The target is an Asp23/Gls24 family envelope stress response protein from an Actinomycetes bacterium.

Target sequence: MSLVIANDRGSVTFAGDVLDAIAVRSAESVAGVKVRRRRSVDLADSRAKLSLEVARGDASLAEVGARVQLAVEDAFVAHLSRDVTVDIAIEELR

Starting nanobody, numbered sequentially along the chain: EVQLVESGGGVVQPGGSLRLSCVASRITFSLSLMAWYRQTPGNQRDWLATINKSSRAVYADSVKGRFTVSRDNAKNTVYLQMNSLRPEDTALYYCRDADGSYWGQGTLVTVSS

In silico complex, binder last:
Amino acid sequence: MSLVIANDRGSVTFAGDVLDAIAVRSAESVAGVKVRRRRSVDLADSRAKLSLEVARGDASLAEVGARVQLAVEDAFVAHLSRDVTVDIAIEELR
Amino acid sequence: EVQLVESGGGVVQPGGSLRLSCVASRITFSLSLMAWYRQTPGNQRDWLATINKSSRAVYADSVKGRFTVSRDNAKNTVYLQMNSLRPEDTALYYCRDADGSYWGQGTLVTVSS
């Protein structure tokens, strides 16, 4: 699914692979986090869904999830001026 | 080395308010993610809130609407404003540098019923 932003000069289109890359790269900027399988970003619902593998540590998993949500939200604001709801599933501890 | 010092704890009545502070001695504080936790006797530490470098925050459901985290990067300080306090909020509160494995020593909050 793509995002199209219209303006006075026409439109700018962000392909779904670009939206997925923004979400994955920003999520993986959080230490100990890998995105297991890319999940879709659905900007019609303003939602990104990510499945994570998380390294064990002394932070709670709730904190790790919150850090990922904030990193992804910041990336979408920075690149697209869009807020997204980020749903996290921590599916593996390593 | 990072050192985190919490302060502002004390004894308050139910329904009262407190503001906690956590001062960090870390050169890159403006780039740090900071978190608040609390711990009651016999229980694991509970995550409460996280604030990123842009002052965006996420809250645990148990405190959403009552607690507010904020930061002042010029003072290397993160704050926790606690309103509508309840006896079950009695705990040792400590901050954490989420990028490292550092914890403060905590500041005690007692809400007497």

All structures and outcomes here are computed, and no experiment backs them.

Problem: Binder V58 in CDR2 rests against target A66 and L70, while binder S101 in CDR3 grazes target D58. How does a variant with V58F and S101G compare with the starting design, our first reference?

Solution: It ranks worse, and the reference stays. The model cannot place it reliably. Phenylalanine may be too bulky against the target helix, but the two mutations are not separated here.

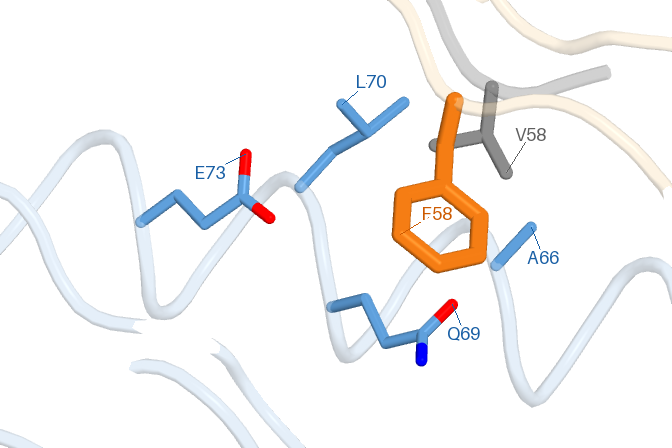
V58F is shown near target A66, Q69, L70 and E73, with the old side chain gray, the new one orange and target residues blue. The close-ups each come from a single predicted structure, whose polar contacts are dashed; the text goes by what most predictions agree on, which may be fewer bonds.

Problem: Binder N52 in CDR2 hydrogen-bonds to target D74. What does N52S do?

Solution: The variant ranks far better and becomes the reference. S52 keeps that bond and also nestles against target L70, while binder S54 gains a bond to D74. Some contacts go, including binder R56's salt bridge to D74. The shorter side chain probably lets the loop settle closer to the helix.

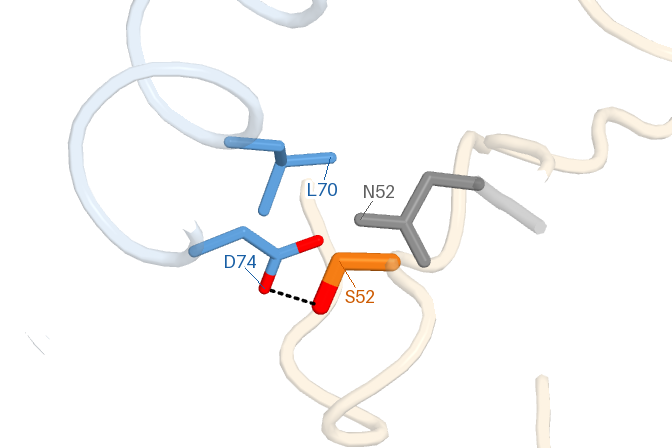
N52S is shown with target L70 and D74.

Problem: The backbones of binder K53 (CDR2) and A98 (CDR3) hydrogen-bond to target D74 and R67, respectively. What follows from K53Y with A98E?

Solution: Predicted binding is far worse, so neither is kept. No dependable arrangement emerges. Glutamate near target E63 could bring repulsion, and losing lysine removes a positive charge near D74, but either mutation could be responsible.

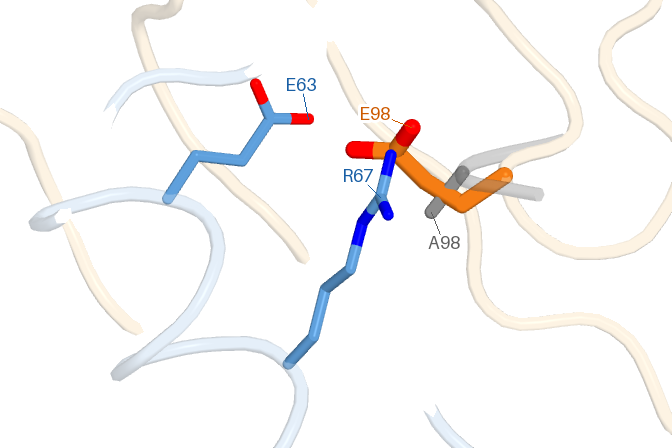
A98E is shown with target E63 and R67, with the variant laid onto the reference's pose.

Problem: Binder L33 in CDR1 lies against target R67. How does L33F fare?

Solution: It ranks about the same, and the reference stands. The ring reaches target L70 and A71 as well as R67, and binder R56 regains its salt bridge to D74. Binder D99 loses its salt bridge to R67, however, so gains and losses may cancel.

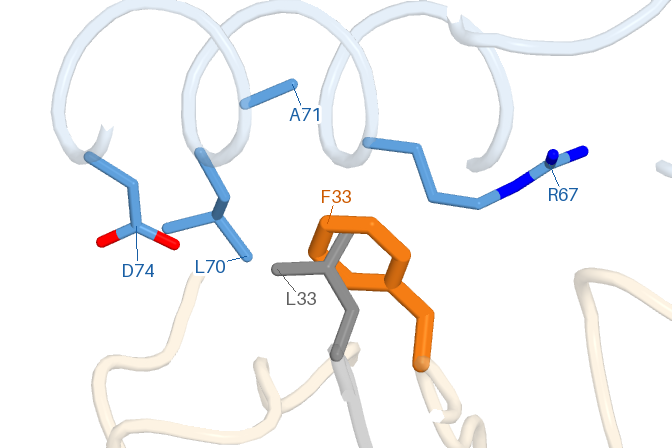
L33F is shown with target R67, L70, A71 and D74.

Problem: Binder S52 touches target L70 and bonds to D74, and binder A57, also in CDR2, only brushes L70. What is the effect of S52N with A57G?

Solution: The predicted effect is strongly negative, and both are dropped. The complex is too uncertain to read contacts from. Restoring asparagine undoes the earlier gain, and glycine may also loosen the loop.

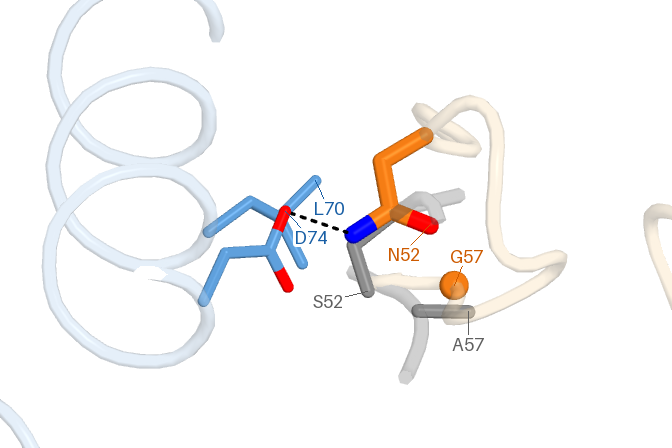
S52N and A57G are shown with target L70 and D74.

Problem: Binder L31 in CDR1 has no lasting target contact, while binder V58 meets target A66 and L70. What happens with L31K and V58L?

Solution: The ranking hardly moves, so the reference is unchanged. K31 also stays clear of the target. L58 adds contact with target Q69, suggesting that leucine fits here, though the pair brings no net benefit.

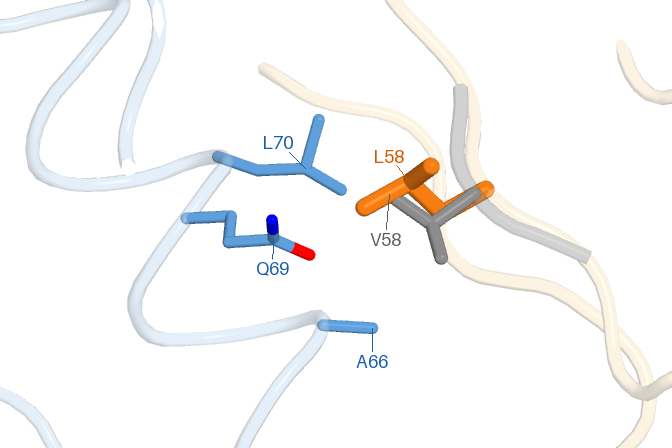
V58L is shown with target A66, Q69 and L70.

Problem: Binder L33 contacts target R67, and binder A57 skims target L70. How do L33W and A57L compare with the reference?

Solution: The variant is less likely to bind, by the model, and is set aside. W33 touches R67 and L70, while L57 still only skims L70. Binder T50 and S52 lose contact with L70, and S52 loses its bond to target D74. The large indole may push CDR2 away, though A57L could contribute.

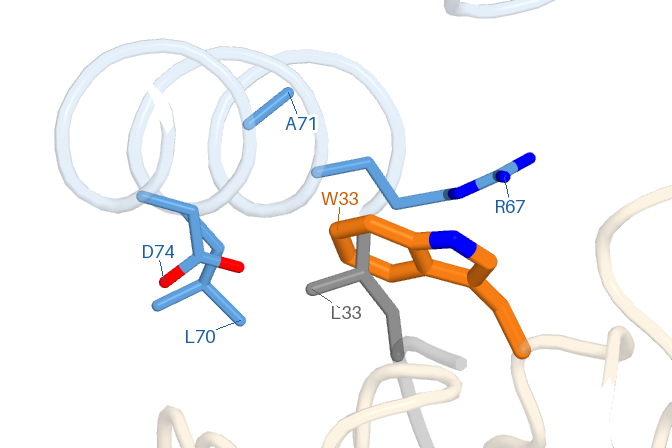
L33W is shown with target R67, L70, A71 and D74.

Problem: Binder R56 in CDR2 lies along target E73 and forms a salt bridge with it, while binder L33 sits by target R67. What comes of L33R with R56Y?

Solution: This pair is computed to be highly unfavorable and is not carried forward. Its position on the target is unresolved. Tyrosine cannot make the salt bridge, and arginine at 33 would face the positive R67, so either could be at fault.

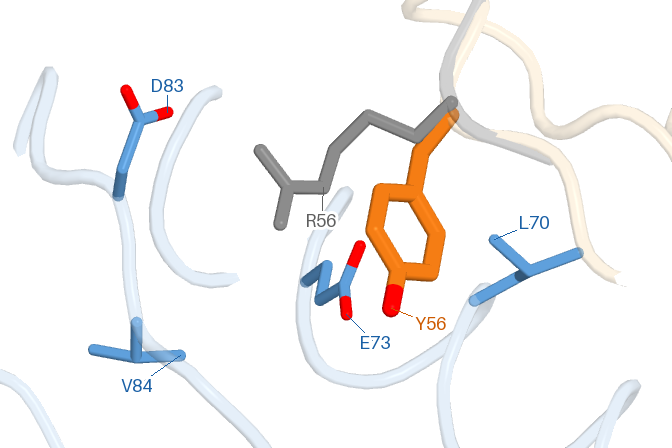
R56Y is shown with target L70, E73, D83 and V84, with the variant laid onto the reference's pose.

Problem: Binder I51 in CDR2 makes only glancing contact with target L70. What does I51E change?

Solution: Predicted binding is essentially level, and isoleucine stays. E51 is just as marginal to the interface, probably because this side chain points away from the target. That does not establish that the nanobody's fold would tolerate the charge.

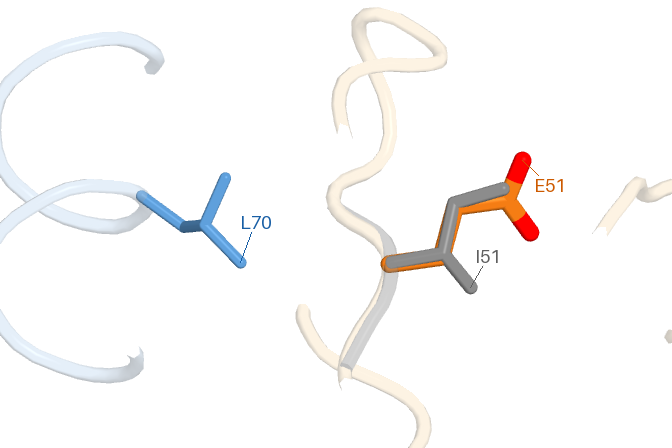
I51E is shown with target L70.

Problem: Binder S52 contacts target L70 and bonds to D74, as does the backbone of binder K53 to D74. How does S52N with K53P rank?

Solution: It ranks worse, leaving the reference in place. N52 still bonds to D74 but leaves L70, and P53 makes no stable contact. Binder T50 also loses L70, and S54 loses D74. Proline has no backbone NH to donate, and asparagine probably undoes the close fit of serine.

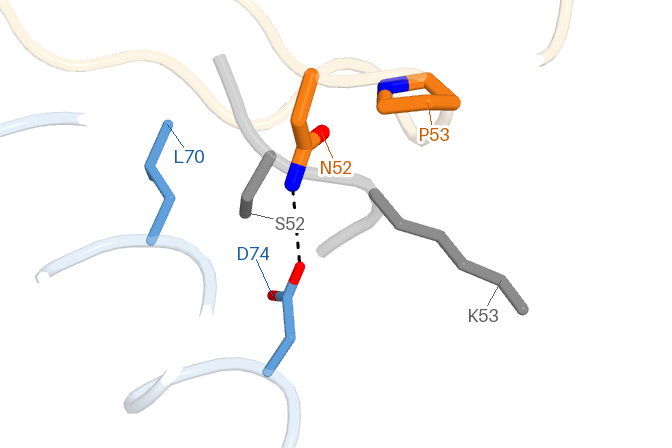
S52N and K53P are shown with target L70 and D74.

Problem: Binder V58 sits against target A66 and L70, and the backbone of binder A98 bonds to target R67. What do V58P and A98V do together?

Solution: The variant is predicted to bind far worse and is discarded. The model finds no trustworthy way to dock it. Proline may distort the strand leaving CDR2, or branched valine may crowd position 98.

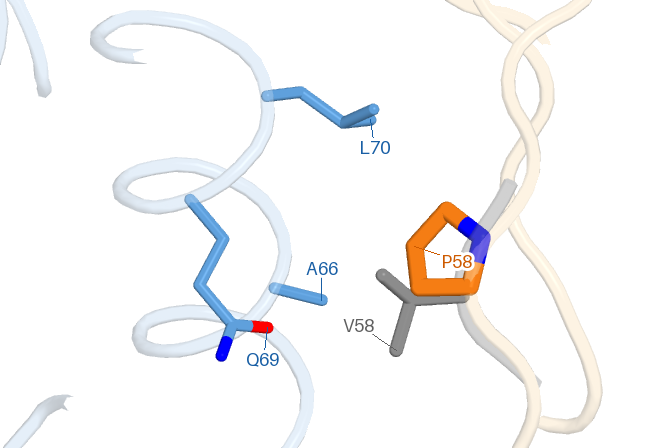
V58P is shown with target A66, Q69 and L70.

Problem: Binder L33 leans on target R67. What is the effect of L33Y?

Solution: The predicted effect is positive, and this variant becomes the reference. Y33 covers target R67, L70 and A71 and hydrogen-bonds to D74. Binder R96 also gains a salt bridge to target E63, and binder Y37 a bond to the backbone of target S60. Phenylalanine touched the same patch without ranking better, so the hydroxyl probably makes the difference.

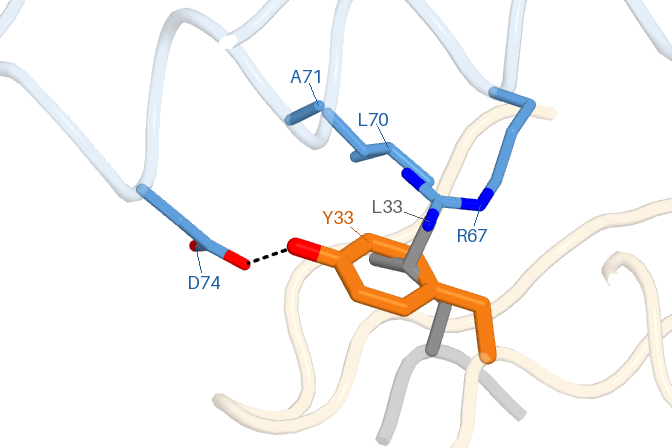
L33Y is shown with target R67, L70, A71 and D74.

Problem: Binder S32 in CDR1 has no consistent contact with the target. How does S32R fare?

Solution: The model sees little difference, and serine is retained. R32 finds no steady partner either. A positive charge apparently adds little without an acidic residue in reach.

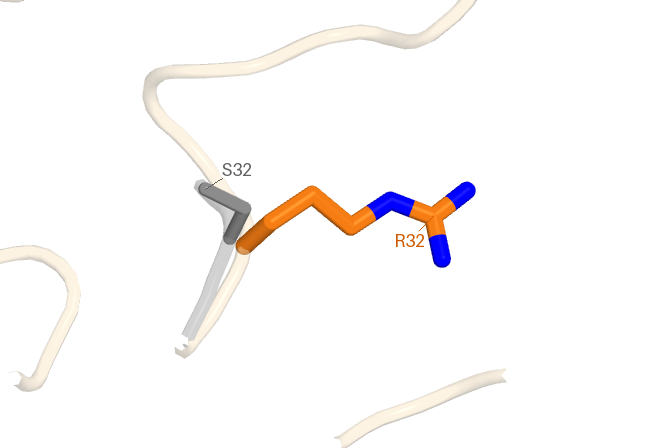
S32R is shown, with no target residue close enough to be drawn.

Problem: Binder S101 lightly touches target D58. What happens with S101G alone?

Solution: It ranks level with the reference and is not adopted. G101 remains peripheral. Binder R96 gains a salt bridge to target D58 and binder W103 a hydrogen bond to it, yet these bring no clear benefit. This points to V58F as the problem in the first variant, although the reference has since changed.

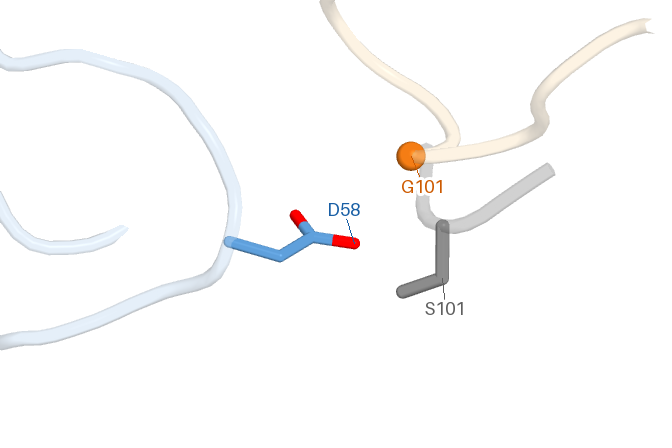
S101G is shown with target D58.

Problem: Binder V58 contacts target A66 and L70, and binder A98 now only grazes target E63 and R67. What do V58L and A98S yield?

Solution: The variant is predicted to bind better, and both mutations enter the reference. L58 extends to target Q69, S98 hydrogen-bonds to E63, and binder R56 gains close contact with target E73. V58L brought no gain alongside L31K, which hints that the new serine bond matters, but neither mutation is tested alone.

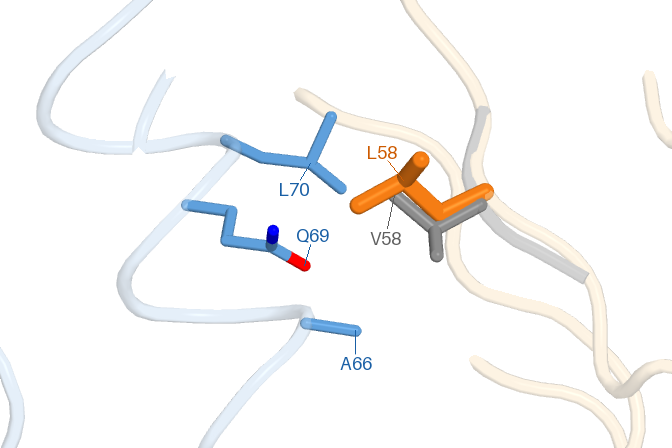
V58L is shown with target A66, Q69 and L70.

Problem: Binder A35, at the end of CDR1, sits against target E63. What does A35H do?

Solution: It ranks far worse, so alanine stays. No reliable complex is predicted. The ring probably lacks room beside E63, which binder Y37, R96 and S98 already surround.

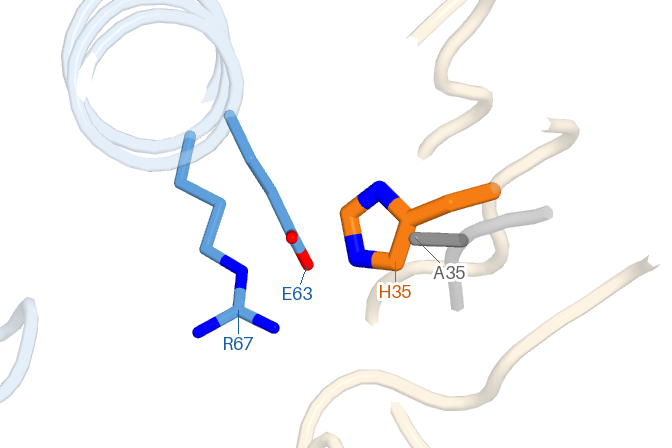
A35H is shown with target E63 and R67.

The best design overall carries L33Y, N52S, V58L and A98S. It ranks far better than the start, and its interface is predicted with confidence.

Final sequence: EVQLVESGGGVVQPGGSLRLSCVASRITFSLSYMAWYRQTPGNQRDWLATISKSSRALYADSVKGRFTVSRDNAKNTVYLQMNSLRPEDTALYYCRDSDGSYWGQGTLVTVSS

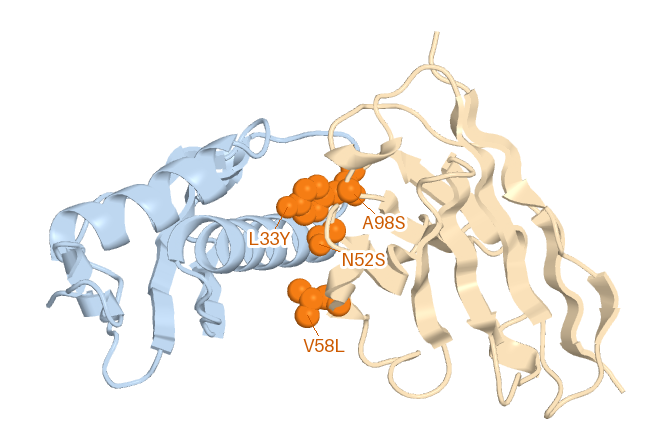
The whole final complex is shown with the target pale blue, the binder pale orange and the side chains that differ from the start as orange spheres.

The predictions favor a binder that covers the target's helical face from A62 to D74, combining nonpolar contact with hydrogen bonds to its acidic residues. Around target L70 and D74, they favor tyrosine at binder 33 and a small serine at 52, supported by T50 and S54. Leucine or valine at binder 58 suits target A66 and L70, with framework W47 covering A62, E63 and A66.

Around target E63, the model prefers a small residue at binder 35, with polar partners at Y37, R96 and S98. The best design also keeps salt bridges from binder R56 to target E73 and D83, and from binder D99 to target R67. Mutations at binder 31, 32, 51 and 101 show little predicted effect.

The predictions argue most directly against histidine at binder 35 and asparagine at 52. On weaker evidence from paired mutations, they also disfavor tryptophan or arginine at 33, tyrosine or proline at 53, tyrosine at 56, phenylalanine or proline at 58, and glutamate or valine at 98.